# An antibody Fv against a Lactobacillales glycosyl transferase domain

The surface this antibody covers runs from a strand, through a loop and onto a helix, mixing exposed hydrophobic side chains with lysines and glutamates. It belongs to a glycosyl transferase family 28 C-terminal domain-containing protein from Lactobacillales.

Target sequence: MIFVTVGSQKFQFNRLIKMVDKFIEDGKISDNEVIGQIGSCSYEPKNFKTKKFYEKIFINELYDKADIIITHGGTGSIISALERNKKVIVIPRESKYGEHVDDHQFQITKLFVELNYCFEATDEESFSRCLARISEHKFSKFKSNNDFFFSNLLNLINSESV

Starting Fv: VH: EVQLQQSGTVLARPGTSVKMSCKASGYDFLLYYIHWVKQRPGQGLEWIGSISAFFRSTNYKQKFKGKAKLTAVTSASTAYMEVNSLTNEDSAVYYCTRDDDDELRAYWGQGTLVTVSA VL: DIQMTQTTSSLSASLGDRVTIGCRASQDIGNDLNWYQQKPDGAVRLLIYYATILVSGVPSRFSGSGSGTHFSLTISNLEQEDIGTYFCHQTDSALHTFGSGTKLEIK

Modelled complex:
């Protein structure tokens, strides 16, 4: 099963949903169980099941049962997946598309990628490469109390004030 | 329009079983848990259990484990509850419900009346 | 197992009164508490979601308050149509729990 989430923010992130929808239509994602959380997104995909928001128990079970999680660059969504040892592809929201107030998700995503916790995709070409590699790649095991991770995250948050 | 249509009134004898249905329409049956609730005459609401067709998983209140059996048929968008070894204590109205946090709504079936008598 | 306690089993009040119905959880459930009304004919209606959020179409004279373990439903300016039984309902756990209910009668 693949779980796709844009989180619960009010900002549109149709770009992620459209990309997943197109890849299923083109046969580049052949998993017969793709399910998404689309929040306030206006685009309704044709090739996989979605809901705006899921009940607490339902969404926790989606995280528990997924093999691959495709998510926006929200720290909460990423950590929820990594604590469950899931394979993760992050598509960060970009301010130039009106998807977020700033580009903070890029910087957070880079930290997770540098620690070998997940892949980042920013377009169809990079997303295709992530999908081709995801099953064979050996990710580092996430630890929520990792001192190195905390130090880098805090430094990143402090550097974002400019 | 979201609807939960429940099966009709059942008159049953002690020691038998009853299987009741809850047919869902107007939404994607796979994306929600269906919950079952018991209400005896003049009594409060008592949660029995829940089922997800997508996860093929059930949850039961302890006292109903082995007493109630929840199943679902995705192609018919229908949830079922079977209550076995019927006694007078099982005479109640049984509701199926679906919660919806994002639309601030709760959908309840009309209820199934089960009467157990000799 | 989360127990939900409504200590008042019935209330009798006059039209226009302000009434408050309490509900207590046996452990911290955050804001995962709903309030339901059951009319005398058996119809069940969600009034308050997530402890304090008024459901669309429910009269503004209904309000919810509280968090954690102590919750209240308040009806200001009681009307005849408010006759019924009021249940709190916790959804913090996959094992849902209802309170025993508070029956509201109008004199």
């Amino acid at each position: 099963m693949i779980f796709v989430t844009v989180g619960s923010q009010k900002f549109q992130f149709n770009r992620l949903i459209k990309m997943v929808d197109k890849f299923i239509e083109d046969g580049k994602i052949s998993d017969n169980e793709v399910i998404g959380q689309i929040g306030s997104c206006s685009y309704e995909p044709k090739n996989f099941k979605t809901k705006k928001f899921y009940e607490k128990i339902f969404i926790n079970e989606l995280y528990d049962k997924a093999d691959i999680i495709i998510t926006h660059g929200g720290t909460g969504s990423i950590i929820s997946a990594l604590e469950r040892n899931k394979k993760v592809i992050v598509i960060p929201r970009e301010s130039k598309y009106g998807e977020h107030v700033d580009d903070h998700q890029f910087q957070i995503t880079k930290l997770f990628v540098e620690l070998n916790y997940c892949f980042e995709a920013t377009d169809e070409e990079s997303f295709s490469r992530c999908l081709a590699r995801i099953s064979e790649h050996k990710f580092s095991k996430f630890k929520s109390n990792n001192d190195f991770f905390f130090s880098n995250l805090l430094n990143l948050i402090n550097s974002e004030s400019v | 329009e979201v609807q939960l249509q429940q099966s009709g009134t059942v008159l049953a004898r002690p020691g038998t079983s009853v299987k009741m249905s809850c047919k869902a329409s107007g939404y994607d049956f796979l994306l929600y848990y269906i919950h079952w609730v018991k209400q005896r005459p003049g009594q409060g609401l008592e949660w029995i259990g829940s089922i997800s067709a997508f996860f093929r998983s059930t949850n039961y209140k302890q006292k109903f484990k082995g007493k109630a059996k929840l199943t679902a048929v995705t192609s018919a968008s229908t949830a079922y509850m079977e209550v076995n070894s019927l006694t007078n204590e099982d005479s109640a109205v049984y509701y199926c419900t679906r919660d919806d946090d994002d639309e601030l709504r709760a959908y309840w079936g009309q209820g199934t009346l089960v009467t157990v008598s000799a | 197992d989360i127990q939900m306690t409504q200590t008042t089993s019935s209330l009798s009040a006059s039209l226009g009164d302000r009434v408050t119905i309490g509900c207590r959880a046996s452990q911290d459930i955050g804001n995962d508490l709903n309030w339901y009304q059951q009319k005398p004919d058996g119809a069940v209606r969600l009034l308050i979601y997530y402890a304090t959020i008024l459901v669309s179409g429910v009269p503004s004279r209904f309000s919810g308050s509280g968090s954690g373990t102590h919750f209240s439903l308040t009806i200001s300016n009681l009307e005849q149509e408010d006759i019924g039984t009021y249940f709190c309902h916790q959804t913090d756990s996959a094992l849902h729990t209802f309170g025993s209910g508070t029956k509201l009668e109008i004199k």

All structures and outcomes here are computed rather than measured, with each verdict resting on an assessment of a predicted interface. Binder residues are marked VH or VL, and numbering is sequential along each chain rather than following an antibody scheme. Each variant is built on and compared with the current lead, initially the starting Fv.

## VH F55K and VL A94I

Suppose VH F55K and VL A94I are present. Does the Fv become a poorer binder?

Result: Yes, it is predicted to be poorer.

In the current lead, VH F55 of CDR-H2 rests against F58, E61, L62 and K65 on the target helix, while VL A94 meets target I57. The variant cannot be placed confidently. Lysine may suit this partly greasy patch badly, or isoleucine may crowd its neighbor. Neither is kept.

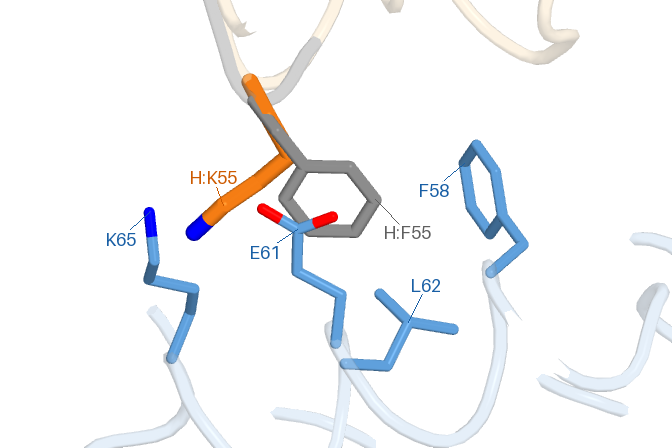
VH F55K overlaid on the lead's pose by target F58, E61, L62 and K65, with the old side chain gray, the new orange and the target blue. Dashes in these pictures mark polar contacts in a single prediction; the text goes by what most predictions agree on, which may be fewer bonds.

## VH F55M

Is VH F55M a gain or a loss for binding?

Result: A predicted loss.

Methionine is hydrophobic, but it replaces a flat ring with a flexible chain. Its contacts are uncertain, though this single mutation suggests that the helix patch around target F58 needs shape as well as greasiness. Phenylalanine stays.

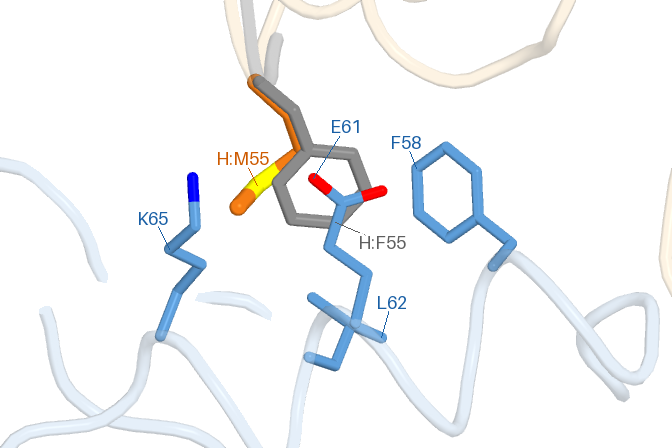
VH F55M overlaid on the lead's pose by target F58, E61, L62 and K65.

## VL D92H

Does VL D92H damage the interface?

Result: Yes, binding is expected to suffer.

VL D92 in CDR-L3 forms a salt bridge with target K56. Histidine is mostly neutral, so it probably forfeits that attraction, although there is no reliable model of the variant complex to confirm this. Aspartate stays.

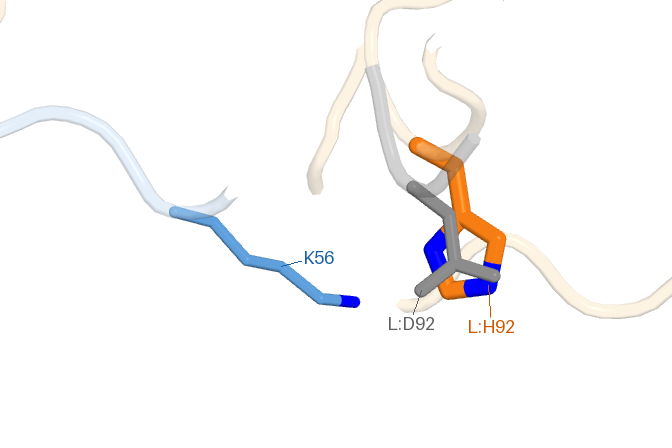
VL D92H beside target K56.

## VH F55V and VL D92K

With VH F55V and VL D92K in place, would the Fv bind less well?

Result: Yes, predicted binding is weaker.

Valine is too short to cover the helix as phenylalanine does, and lysine puts a like charge where the Fv pairs with target K56. Either could explain the loss, but the bound arrangement is unresolved. Both are dropped.

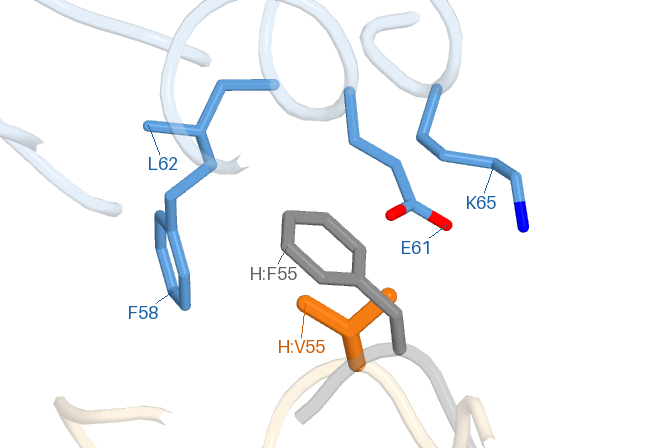
VH F55V overlaid on the lead's pose by target F58, E61, L62 and K65.

## VH Y33H and VH S57I

Do VH Y33H and VH S57I add up to a gain or a loss?

Result: A loss, as modelled.

VH Y33 in CDR-H1 lies against target I57 and F58, and both it and VH S57 hydrogen-bond to target E61. The new contacts are unknown, but histidine has less reach than tyrosine and isoleucine has no hydroxyl, so the glutamate may lose its partners. The current lead stands.

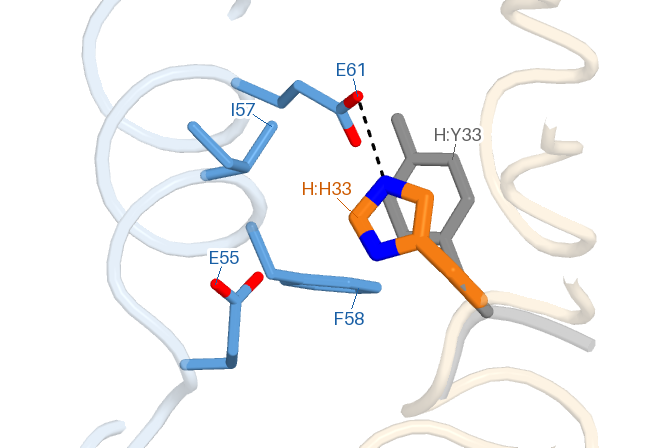
VH Y33H with target E55, I57, F58 and E61.

## VH F55W and VH D102G

Do VH F55W and VH D102G harm the interface?

Result: Yes, predicted binding suffers.

Tryptophan keeps an aromatic ring but may be too bulky for the helix patch. Glycine removes the side chain that meets target F53 and may loosen CDR-H3. No dependable pose emerges, the effects cannot be separated, and neither mutation is retained.

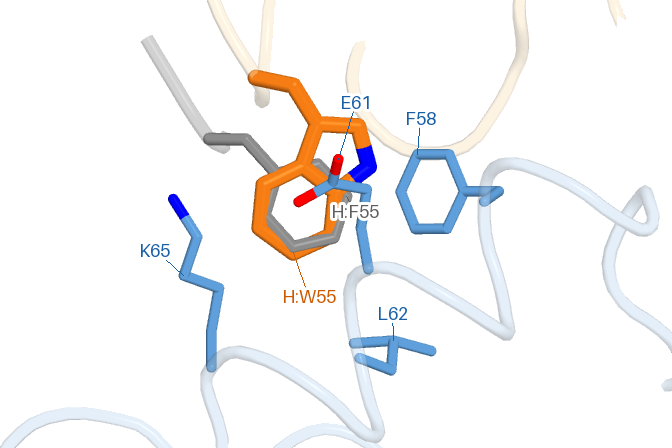
VH F55W with target F58, E61, L62 and K65.

## VH L31R and VH F54S

Suppose the Fv carries VH L31R and VH F54S. Is it a poorer binder?

Result: Yes, a far poorer one in the prediction.

VH L31 sits against target I35 and K51, and VH F54 against target M1 and I35. The variant's placement is uncertain, but these polar replacements plausibly strip the hydrophobic cover from target I35, and arginine may also repel target K51. Both are discarded.

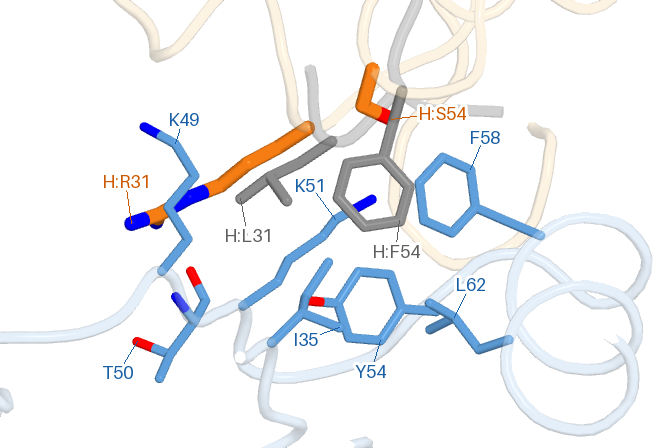
VH L31R and VH F54S overlaid on the lead's pose near target I35, K49, K51 and F58.

## VH F55Y and VH D102E

Is pairing VH F55Y with VH D102E a gain or a loss?

Result: A large predicted loss.

Both look conservative, adding a hydroxyl at the target helix and a methylene near target F53. These sites may have little room to spare, but without a trustworthy pose the contacts do not explain the size of the drop. The current lead is unchanged.

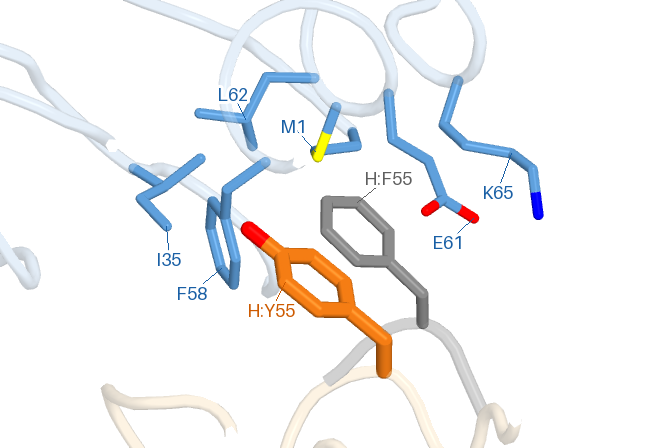
VH F55Y overlaid on the lead's pose near target F58, E61, L62 and K65.

## VH L31I and VH F55N

Does the interface suffer from VH L31I and VH F55N?

Result: Yes, computed binding falls sharply.

Isoleucine moves the branch point of the side chain facing target I35 and K51, while asparagine replaces the ring on the helix with a small amide. Losing that ring fits the earlier VH F55 results, but the geometry is unsettled and isoleucine may contribute. Neither goes forward.

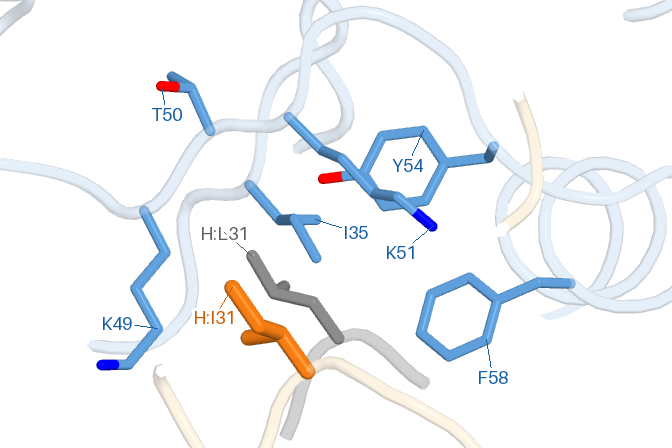
VH L31I overlaid on the lead's pose near target I35, K49, K51 and F58.

## VL D92L

Would VL D92L make the Fv a poorer binder?

Result: Yes, it is modelled as poorer.

Leucine branches like aspartate but cannot form a salt bridge with target K56. Its position is uncertain, yet together with the histidine result this suggests that the negative charge matters. Aspartate is retained.

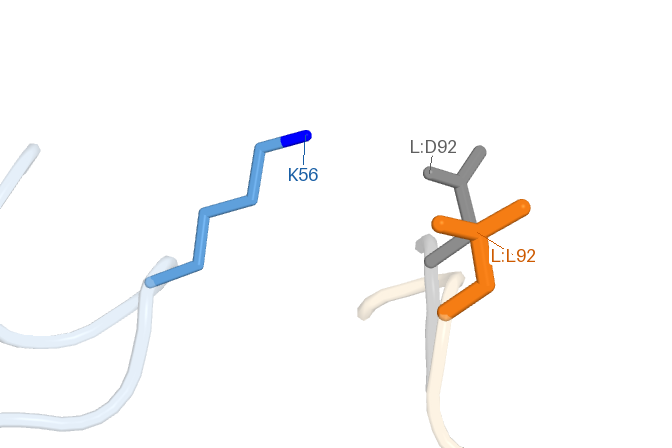
VL D92L beside target K56.

## VH Y32L and VH D99K

Are VH Y32L and VH D99K a gain or a loss together?

Result: A large predicted gain.

VH L32 leans on target K51, as the tyrosine does. VH D99 in CDR-H3 only grazes target E55, and its lysine replacement makes no stable target contact. Elsewhere, VH H35 gains a hydrogen bond to target E55, and VH L31 and VH F54 settle against target F58. VH D28 loses its salt bridge to target K49, and VH D102 its packing against target F53.

Replacing an acid near target E55 may relieve repulsion and let the interface reseat, though neither mutation is tested alone. This variant becomes the current lead.

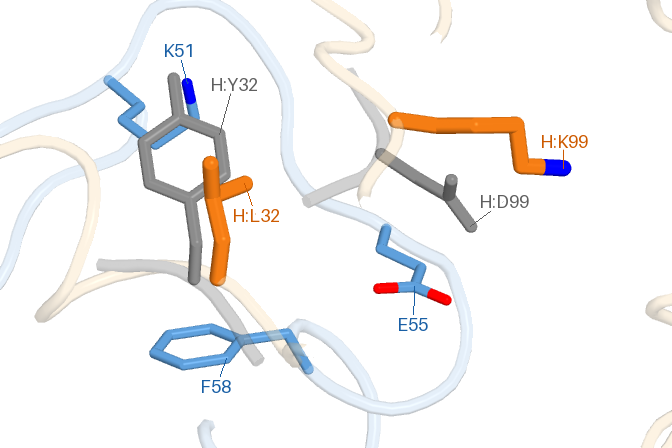
VH Y32L and VH D99K with target K51, E55 and F58.

## VH D101E

Does VH D101E damage the interface?

Result: No, it is expected to benefit binding.

VH D101 lies along target F53 and Y54 and hydrogen-bonds to the backbone of target E55. Glutamate gives up that bond but extends its packing to target E55. The longer side chain seems to fit this loop better, and it joins the current lead.

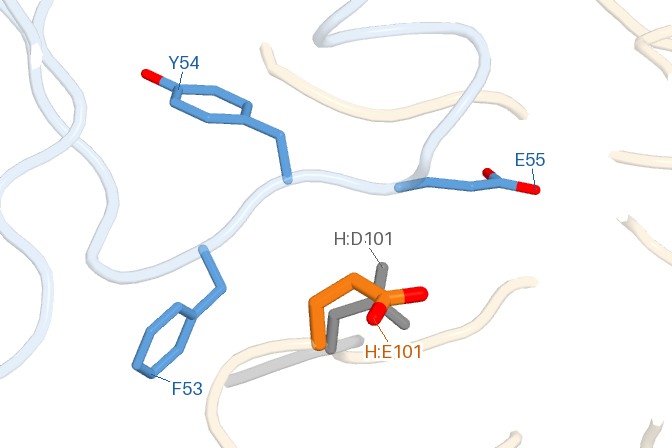
VH D101E with target F53, Y54 and E55.

## VH L32N and VL T91P

Suppose VH L32N and VL T91P are added. Does binding weaken?

Result: Yes, according to the prediction.

In the current lead, VH L32 just brushes target F58. Asparagine instead hydrogen-bonds to target K51, but VH D102 loses its salt bridge to that lysine. Proline removes the faint contact of VL T91 with target K56, and neighboring VL D92 loses a backbone hydrogen bond to the same residue, perhaps because proline reshapes CDR-L3. The new bond apparently cannot repay these losses, and both mutations are dropped.

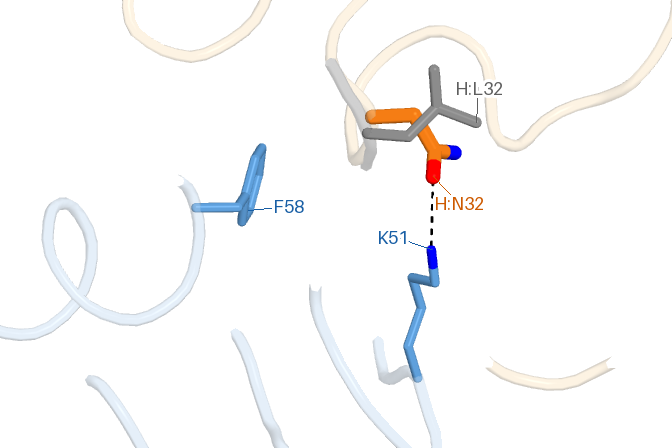
VH L32N with target K51 and F58.

## VH E101Y and VL H96R

Is VH E101Y with VL H96R a gain or a loss?

Result: A large computed loss.

VL R96 turns a marginal contact with target E55 into a salt bridge. However, VH Y101 touches only target E55, giving up target F53 and Y54, and VL D92 loses its backbone hydrogen bond to target K56. The lost fit along the loop may outweigh the added charge pair. Neither is kept.

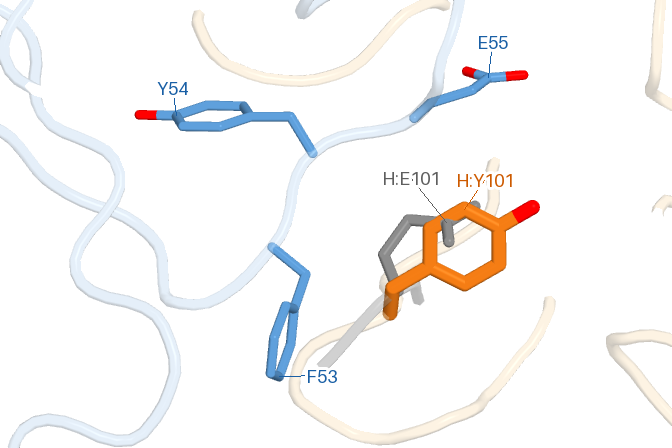
VH E101Y with target F53, Y54 and E55.

## VH L32Y and VH R105K

Do VH L32Y and VH R105K hurt the interface?

Result: No, predicted binding improves.

Where leucine only skims target F58, the restored tyrosine both lies against target K51 and hydrogen-bonds to it. VH D28 regains its salt bridge with target K49. VH L31 picks up target K49 and leaves target F58, while VH L30 loses its packing against target K49.

VH position 105 has no lasting target contact as arginine or lysine, so tyrosine offers the more visible explanation, though an indirect effect of VH R105K remains possible. Both enter the current lead.

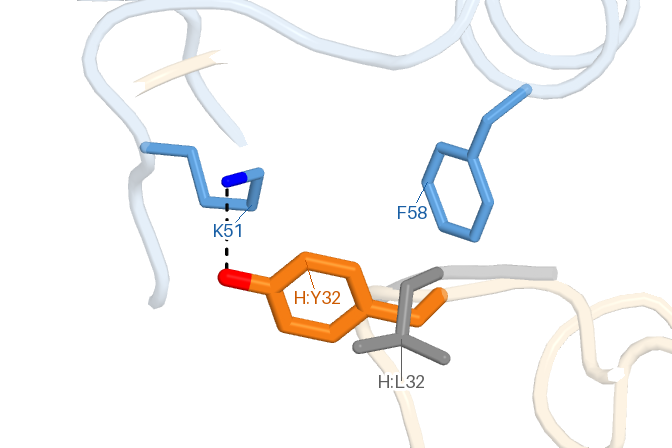
VH L32Y with target K51 and F58.

## VH L30V and VH D102N

With VH L30V and VH D102N, would the Fv be a poorer binder?

Result: Yes, it is predicted to be poorer.

VH V30 makes firmer contact with target K49 than leucine does. VH N102 keeps the hydrogen bond to the backbone of target F53, but loses aspartate's salt bridge to target K51 and its contacts with target K52.

Target K51 also changes partners, losing bonds with VH Y32 and VH D100 while gaining them with VH E101 and the VH L31 backbone. The missing charge is a plausible cause, although it is not isolated. The current lead stands.

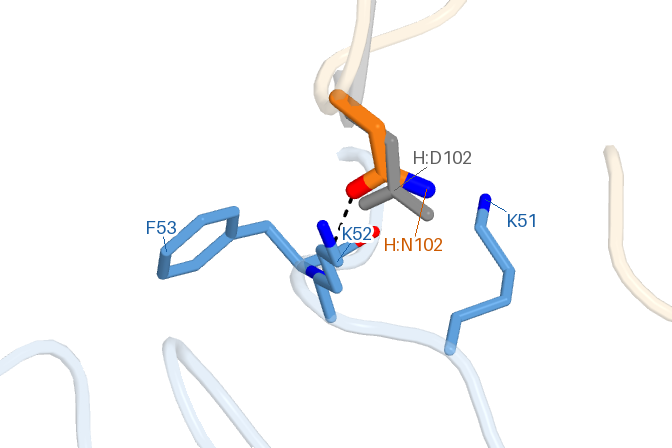
VH D102N with target K51, K52 and F53.

## VH F54M and VH S57G

Do VH F54M and VH S57G amount to a gain or a loss?

Result: A modelled loss.

Methionine preserves phenylalanine's contacts with target I35 and F58. Glycine loses serine's hydrogen bond to target E61, and the bond from VH Y33 to that glutamate goes too. VH L31 also leaves target I35, and VH E101 replaces VH D102 in a salt bridge with target K51. The weaker hold on target E61 may be responsible, but methionine could share the blame. Both are dropped.

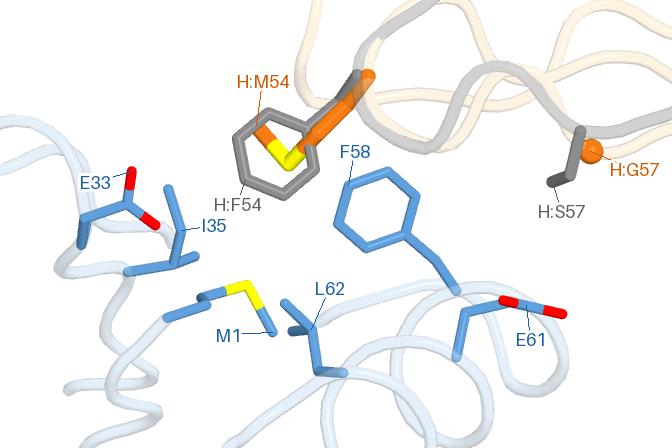
VH F54M and VH S57G near target I35, F58, E61 and L62.

## What the target wants from a binder

The best design overall carries VH D99K, VH D101E and VH R105K, with VH Y32 restored. Its interface is modelled confidently, and it is predicted to bind far better than the starting Fv.

Final Fv: VH: EVQLQQSGTVLARPGTSVKMSCKASGYDFLLYYIHWVKQRPGQGLEWIGSISAFFRSTNYKQKFKGKAKLTAVTSASTAYMEVNSLTNEDSAVYYCTRKDEDELKAYWGQGTLVTVSA VL: DIQMTQTTSSLSASLGDRVTIGCRASQDIGNDLNWYQQKPDGAVRLLIYYATILVSGVPSRFSGSGSGTHFSLTISNLEQEDIGTYFCHQTDSALHTFGSGTKLEIK

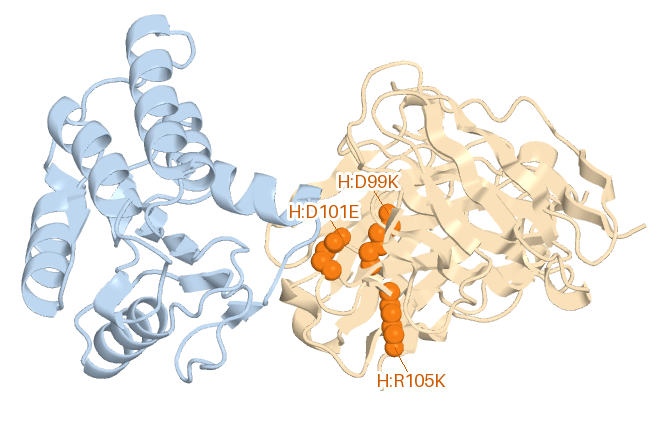
The final complex, with the target pale blue, the binder pale orange and side chains that differ from the start as orange spheres.

On the helix, the predictions favor phenylalanine at VH 55 and hydroxyls at VH Y33 and VH S57 for target E61. Beside them, hydrophobic VH L31 and VH F54 cover target I35.

The target's lysines favor acidic partners: VH D28 for target K49, VH D100 and VH D102 for target K51, and VL D32 and VL D92 for target K56. VH Y32 also holds target K51. Along the loop, glutamate is preferred to aspartate at VH 101, while target E55 takes a hydrogen bond from VH H35 and may prefer having no acid at VH 99.

The predictions argue most directly against replacing VH F55 or removing the charge of VL D92. Paired mutations also caution against polar residues over target I35, lost hydroxyls near target E61 and changes to VH D102. A new hydrogen bond or salt bridge is no guarantee of better predicted binding when established contacts are lost along the way.